Mutational analysis of a minibinder against L-2,4-diaminobutyric acid acetyltransferase

A phenylalanine near the C terminus, the second of an adjacent pair in a loop, marked the site studied on L-2,4-diaminobutyric acid acetyltransferase from Bacillales. The site also took in neighboring strands, loops and a helical face. All structures and binding effects described here were computed, and none was measured in a laboratory.

Target sequence: MAVDTGTEVVYRRPEARDGTRVWELIRDTGSLDLNSPYCYMLLGDYFNDTCMIAEHEGDIVGFISAFRSPRNPETLFVWQVAVASSHRRQGIAKAMLTGLMNQKACHGVRFIETTVSPSNMASRRLFLGYAEEKSIPSTVTVGYGAEMFPDGTTHEDEPLFVIGPFFNDI

Starting binder sequence: MTPEEAVKKALELYAELYKEKYGEDFKVEGYNIPRSHMYALARFMDNIKYRPLDEAIELFKKEFEK

In silico complex, binder last:
Amino acid sequence: MAVDTGTEVVYRRPEARDGTRVWELIRDTGSLDLNSPYCYMLLGDYFNDTCMIAEHEGDIVGFISAFRSPRNPETLFVWQVAVASSHRRQGIAKAMLTGLMNQKACHGVRFIETTVSPSNMASRRLFLGYAEEKSIPSTVTVGYGAEMFPDGTTHEDEPLFVIGPFFNDI
Amino acid sequence: MTPEEAVKKALELYAELYKEKYGEDFKVEGYNIPRSHMYALARFMDNIKYRPLDEAIELFKKEFEK
Repeated sequence: MAVDTGTEVVYRRPEARDGTRVWELIRDTGSLDLNSPYCYMLLGDYFNDTCMIAEHEGDIVGFISAFRSPRNPETLFVWQVAVASSHRRQGIAKAMLTGLMNQKACHGVRFIETTVSPSNMASRRLFLGYAEEKSIPSTVTVGYGAEMFPDGTTHEDEPLFVIGPFFNDI
Repeated sequence: MTPEEAVKKALELYAELYKEKYGEDFKVEGYNIPRSHMYALARFMDNIKYRPLDEAIELFKKEFEK
């Protein structure tokens, strides 16, 4: 009677109570800037309609955070994209980005902006692949140089990737 | 006009204005579009939905020159 159908990844908005588990996901990547757990609680509370969680068997296995630029609401800035090492190369990052862009809160977006450090090839492939698949132009411009970060740190440059213009009328 | 045609038109117009103002060919890849021009492009995309094309072009040109 029972059929082995496997367990699918579920995509949903974060809530404040997800903050610690999202923090642990980001920490465990080892490559992303780790904010306080409080930051991820606030994202789940105040920005949840422009963020997305991937969940598998009750575990948080992916997270994407973004917000509409307050100065330029036609721009969606994507802050962090993380996928658990155990779940990589399964299309989860792409599914989160696609799902995010289909949210009502992203209606009328004309540009996606994100910073991608030179060593982060996975994020580069994600965003450039998204642009290429949809025939959306993309450029790279000055973002935040390493010299802007605190003395005594070895932070990479954060060049700004700009994807657009495009229509996202939902 | 389709969304893809509108994007192509916007970039063609931008490239023409860029060449006129700076004397150089605009390269989509490898060039930085100033943020003010990005916002002008977004506004042009919105304007062509609700205005005659000639009017949208004129508004864009004014923003480009700022």

The 66-residue starting binder could not be placed on the target with confidence. Each variant was made from, and compared with, the best design up to that point, called the parent. All mutations were in the binder, and residues numbered above 66 belong to the target.

According to the prediction, Val7 to Gln with Lys49 to Tyr made the binder better at holding the target. Gln7, in the first helix, packed against target Phe166 and hydrogen bonded to the backbone of Phe167. Tyr49, in the second helix, rested on Phe167 and Ile170. Both thus engaged the target's C-terminal segment, although their contributions could not be separated. This variant became the parent.

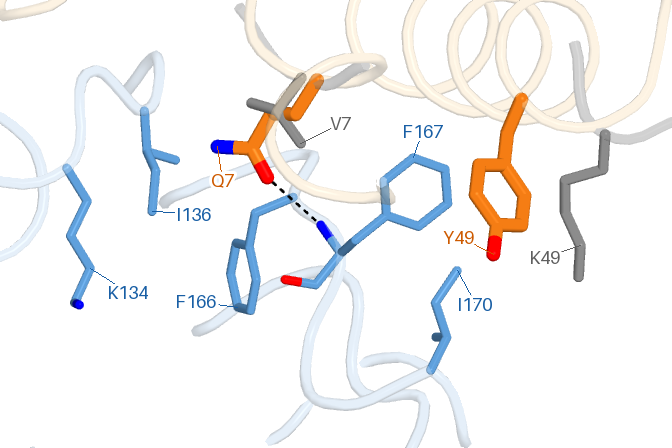
Val7 to Gln and Lys49 to Tyr near target Phe166, Phe167 and Ile170, with the old binder laid onto the new pose, old side chains in gray, new ones in orange and target residues in blue. Each close-up shows one of several predicted models, with close polar atoms joined by dashes; the discussion ignores those that don't recur across predictions.

Tyr31 to Leu with Arg35 to Leu was predicted to make binding much stronger. In the binder's loop, Tyr31 had only grazed target Ser138, Thr139 and Val140. Leu31 packed against all three and Leu128, and its backbone hydrogen bonded to Thr139. In the second helix, Leu35 kept the contact with target Val162 but gave up the arginine's salt bridge to Glu113. Better nonpolar packing may have outweighed that loss and the loss of the Gln7 hydrogen bond. Both leucines were carried forward.

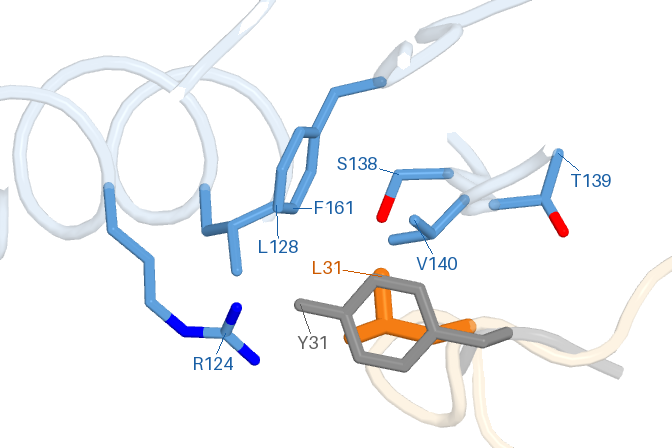
Tyr31 to Leu beside target Leu128, Ser138, Thr139 and Val140.

For the variant combining Leu35 to Arg and Met38 to Leu, modelled binding deteriorated sharply. Arg35 regained the salt bridge to target Glu113 but no longer packed on Val162. Met38, in the second helix, had lain across target Pro137, Ser138, Thr139 and Val162, whereas Leu38 here rested on Pro165. The salt bridge apparently did not repay the lost packing, and the parent was kept.

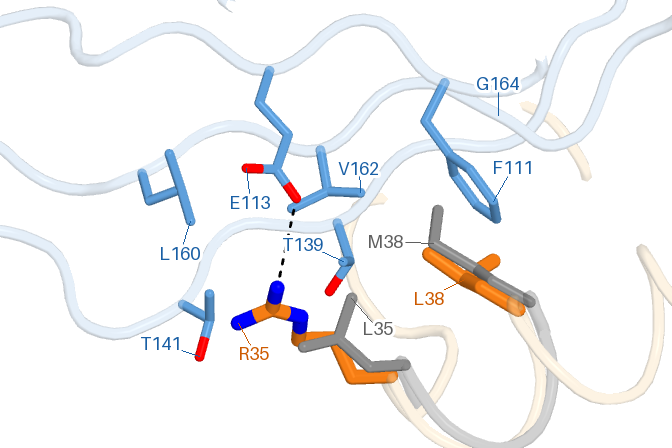
Met38 to Leu and Leu35 to Arg near target Glu113, Thr139 and Val162.

Compared with the parent, a variant carrying Pro3 to Glu and Met38 to Leu was computed to bind far more weakly. Glu3, in the first helix, kept the proline's contact with target Phe167 but brought a negative charge close to Asp169. Leu38 touched Pro137, Thr139 and Pro165 without reaching Val162, and the backbone of binder Ala42 lost its hydrogen bond to target Arg110. Charge repulsion may have contributed, but neither mutation was isolated. The variant was discarded.

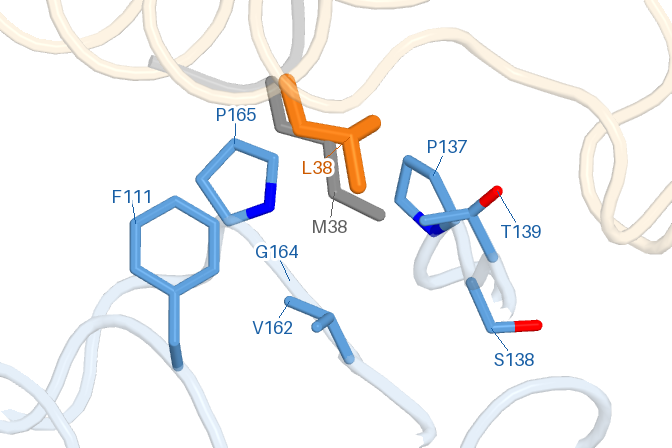
Met38 to Leu among target Pro137, Thr139, Val162 and Pro165.

Swapping in Ile33 to Tyr and Met38 to Thr gave a weaker predicted binder. In the loop, Tyr33 preserved the backbone hydrogen bond to target Thr139 and extended its packing from Pro137 to Ser138 and Thr139. Thr38 packed only on target Phe111, plausibly being too short and polar to replace methionine. Binder Ala42 also lost contact with Phe111, and Met45 with Phe166. The parent stood.

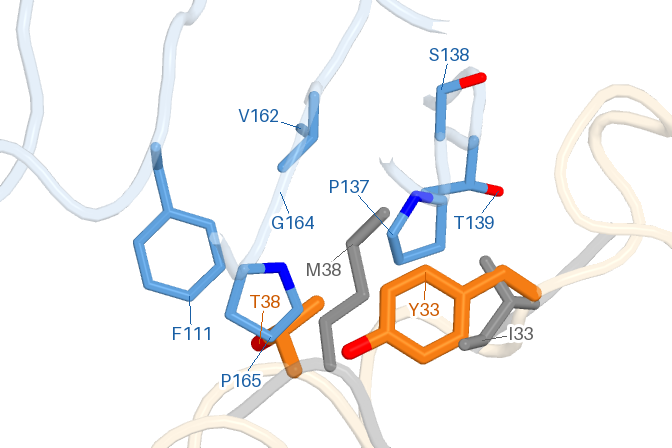
Met38 to Thr and Ile33 to Tyr near target Phe111, Pro137, Ser138 and Thr139.

Under Gln7 to Ser and Met38 to Glu, the computed affinity moved steeply downward, and no reliable pose remained. Gln7 had only brushed the target in this parent, while Met38 had been well packed. A carboxylate would be costly to bury against target Pro137 and Val162, which offered a possible explanation. Neither mutation was kept.

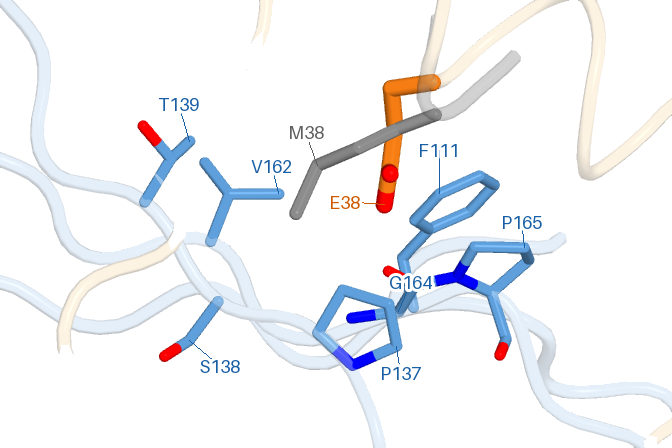
Met38 to Glu near target Pro137, Thr139 and Val162, with the variant laid onto the parent's pose.

According to the prediction, Met38 to Gln with Ala42 to Gly made the binder far worse at holding the target. Gln38 hydrogen bonded to target Thr139 and the backbones of Val162 and Gly164, but left Pro137 and Ser138. Ala42, in the second helix, had packed on target Phe111 and Pro165, which Gly42 scarcely reached, and the bond to Arg110 disappeared. The new polar contacts seemed a poor exchange for nonpolar packing, and glycine may also have loosened the helix. The variant was set aside.

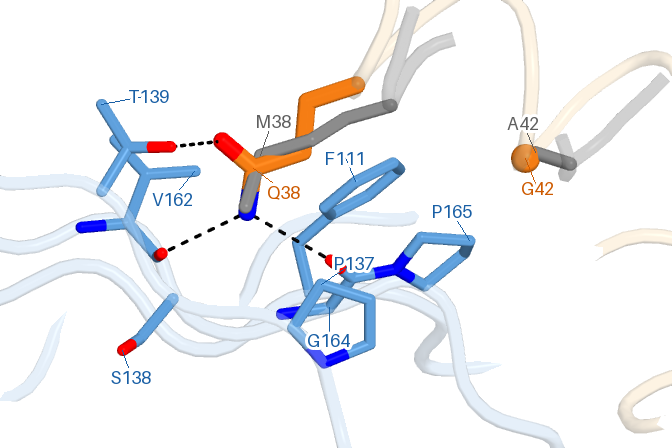
Met38 to Gln and Ala42 to Gly near target Phe111, Thr139, Val162, Gly164 and Pro165.

On this prediction, Ala42 to Leu with Tyr49 to Phe weakened binding. Leu42 packed on target Arg110, Phe111 and Pro165 but lacked the alanine's backbone hydrogen bond to Arg110, perhaps because its bulk held the helix away. Phe49 lay against target Phe167 as tyrosine had. The parent was retained.

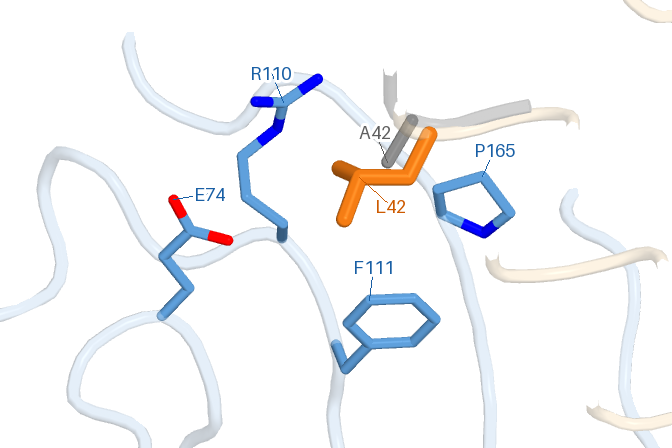
Ala42 to Leu beside target Arg110, Phe111 and Pro165.

For the Met38 to Arg and Tyr49 to Met variant, predicted binding deteriorated severely. The binder could no longer be placed with confidence, leaving no contacts to interpret. Arginine put a large charged group where methionine had covered target Pro137 and Val162, a likely mismatch, although removing the ring that lay on Phe167 may also have mattered. The variant was dropped.

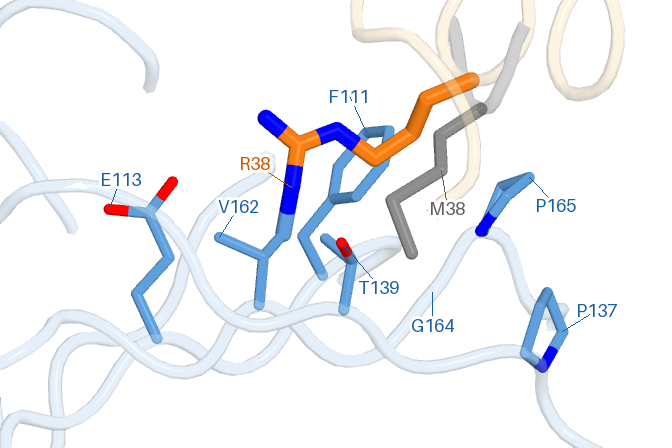
Met38 to Arg near target Pro137, Thr139 and Val162.

Against the parent, the Gln7 to Trp and Ile33 to Leu variant was modelled to bind much more weakly. Its pose was uncertain. Tryptophan may have been too bulky for the space beside target Phe166 and Phe167, or leucine may have disturbed the loop where Ile33 had met Pro137 and Thr139. The parent was unchanged.

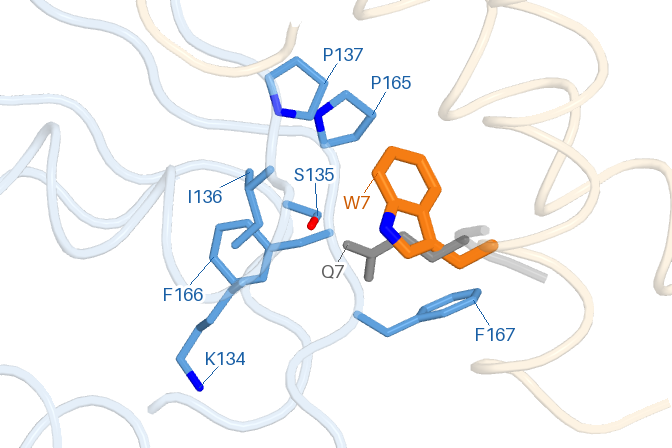
Gln7 to Trp near target Ile136, Pro165, Phe166 and Phe167.

Introducing Gly30 to Asn and Met38 to Leu produced a stronger predicted binder. Asn30 lightly touched target Ser138, where glycine had made no steady contact, and the adjacent Leu31 gained a backbone-to-backbone hydrogen bond with Val140, though it stopped packing on Thr139. Unlike in the earlier leucine variants, Leu38 reproduced the methionine's packing on Pro137, Ser138, Thr139 and Val162. Its value therefore appeared to depend on the accompanying mutation, with Asn30 possibly settling the loop. This variant became the parent.

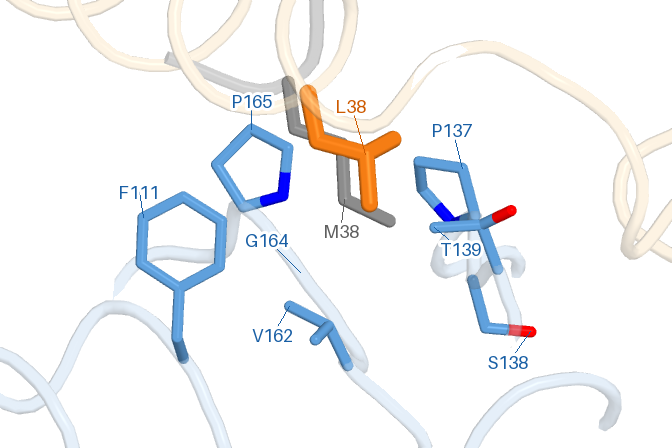
Met38 to Leu among target Pro137, Ser138, Thr139 and Val162.

Under Pro3 to Thr and Asp46 to Asn, predicted affinity fell a long way, and the pose became unreliable. Pro3 had packed on target Phe167, while Asp46, in the second helix, had lain at the edge of contact with Arg110 and Phe167. Losing either the proline ring or a negative charge near the arginine could have been responsible. Neither mutation was adopted.

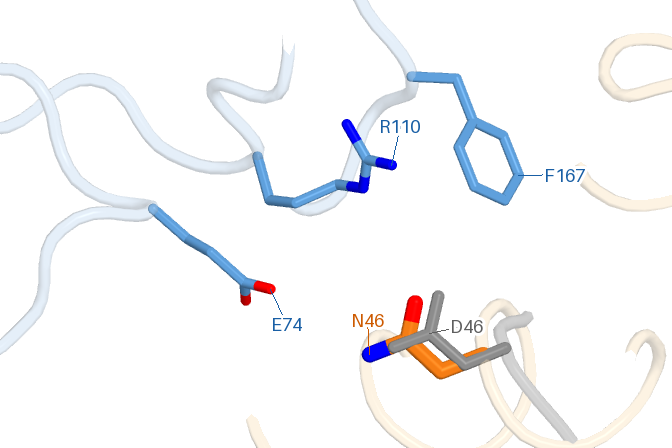
Asp46 to Asn near target Arg110 and Phe167, with the variant laid onto the parent's pose.

According to the prediction, Asn32 to Lys with Leu38 to Phe left the binder much less able to hold the target. No dependable pose emerged. Asn32, in the loop, had made only glancing contact with target Thr139. A rigid phenyl ring may not have fitted where Leu38 sat between Pro137 and Val162, though a change in loop shape could not be excluded. The parent stood.

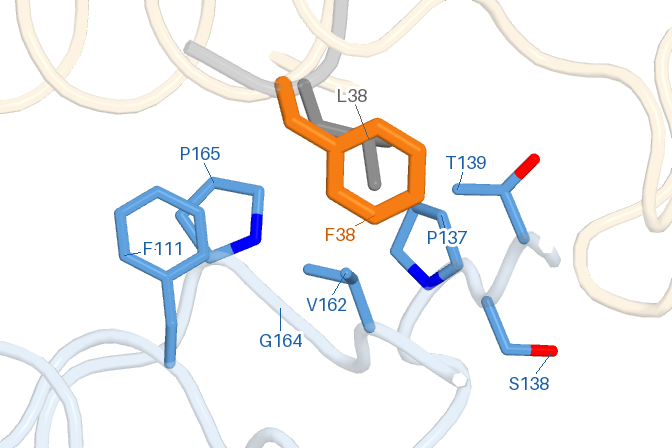
Leu38 to Phe among target Pro137, Ser138, Thr139 and Val162.

On this prediction, the loop mutations Phe26 to Met and Val28 to Ile made binding far weaker. Met26 lost the phenylalanine's faint contact with target Pro137, and Ile28 packed on Ser135 instead of Ile136 and Pro137. Binder Leu38 also came away from Val162, and Tyr49 from Phe167, suggesting that small loop changes had shifted the wider interface. The variant was discarded.

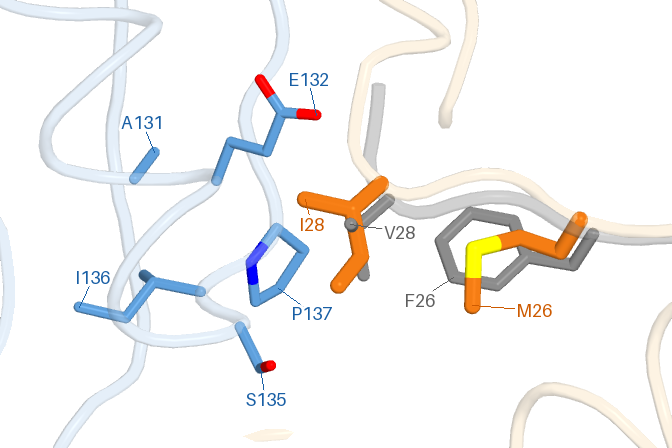
Val28 to Ile and Phe26 to Met near target Ser135, Ile136 and Pro137.

For Phe26 to Leu with Leu31 to Val, computed binding deteriorated greatly. Leu26 had no steady target contact. Val31 kept the backbone hydrogen bonds and the packing on target Leu128 and Val140, exchanging Ser138 for Thr139. These modest differences did not explain so large an effect, although Phe26 may have supported the binder's own fold. The parent was kept.

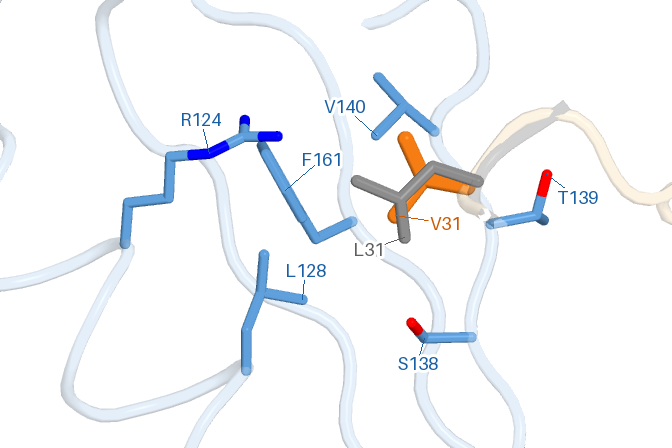
Leu31 to Val beside target Leu128, Ser138, Thr139 and Val140.

Relative to the parent, the Gln7 to Tyr and Leu31 to Tyr variant was expected to bind far more weakly. Tyr7 hydrogen bonded to the backbone of target Pro165 but lost the glutamine's packing on Phe166, as did binder Met45. Tyr31 stayed paired with the Val140 backbone but lost its packing on that residue and its bond to Thr139. The ring seemed to fit this spot less well than leucine, and the variant was not pursued.

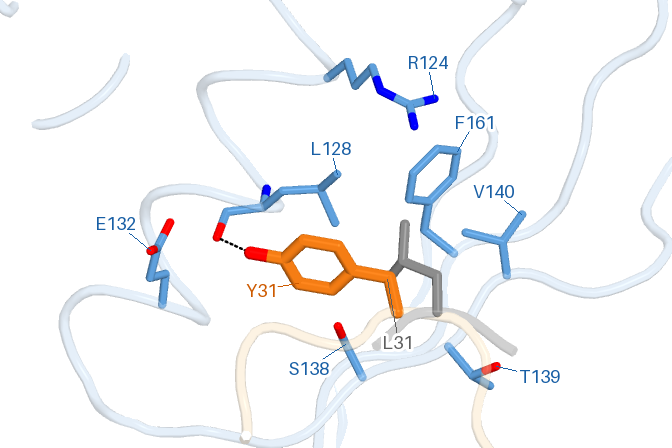
Leu31 to Tyr beside target Leu128, Ser138, Thr139 and Val140.

Swapping in Gln7 to Glu and Tyr49 to Lys yielded a stronger binder in the prediction. Glu7 kept the packing on target Phe166, added Phe167 and hydrogen bonded to its backbone, plausibly because a carboxylate readily accepts a bond from a backbone amide. Lys49, the original residue, still packed on Phe167, so an aromatic ring appeared unnecessary there. Both mutations were kept.

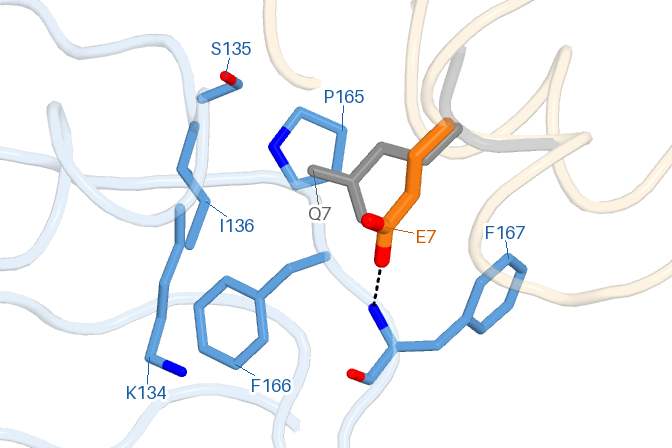
Gln7 to Glu near target Pro165, Phe166 and Phe167.

That variant was the best overall, with a confidently modelled interface and far stronger predicted binding than the start. Its net mutations were Val7 to Glu, Gly30 to Asn, Tyr31 to Leu, Arg35 to Leu and Met38 to Leu.

Final binder sequence: MTPEEAEKKALELYAELYKEKYGEDFKVENLNIPLSHLYALARFMDNIKYRPLDEAIELFKKEFEK

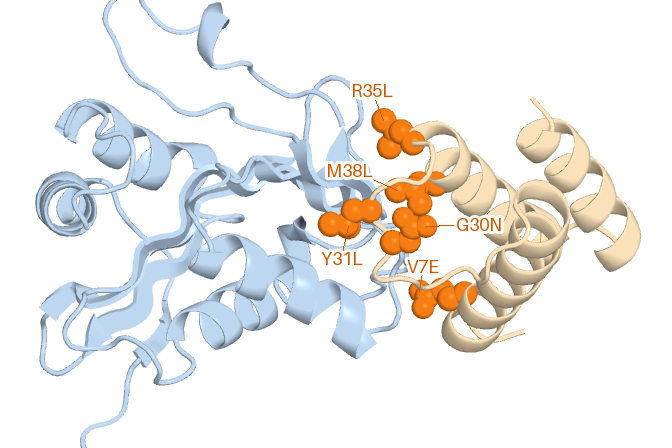
The final complex, with the target in pale blue, the binder in pale orange and side chains differing from the start as orange spheres.

The predictions favored aliphatic packing across the target's strand surface, supported by backbone hydrogen bonds. Leucine suited binder position 31, against target Leu128 and Val140, and position 35, against Thr139 and Val162, while the loop backbone at 31 and 33 bonded to Thr139 and, at 31, to Val140. Position 38 called for a medium-sized nonpolar side chain over Pro137 and Val162, either methionine or, alongside Asn30, leucine. Binder Leu11 and Val28 also covered Pro137.

Around target Phe166 and Phe167, the favored arrangement used binder Pro3, Met45 and Lys49 for packing and Glu7 for both packing and a hydrogen bond. A small alanine at 42 fitted against target Phe111 and Pro165, flanked by Tyr39 and Leu41, and Asp46 formed a salt bridge with target Arg110. With the caution that mutations were always tested in pairs, the predictions argued against polar, charged or aromatic residues at 38, large rings at 7 and 31, glycine or leucine at 42, an acid near target Asp169, and replacing Phe26 or Val28.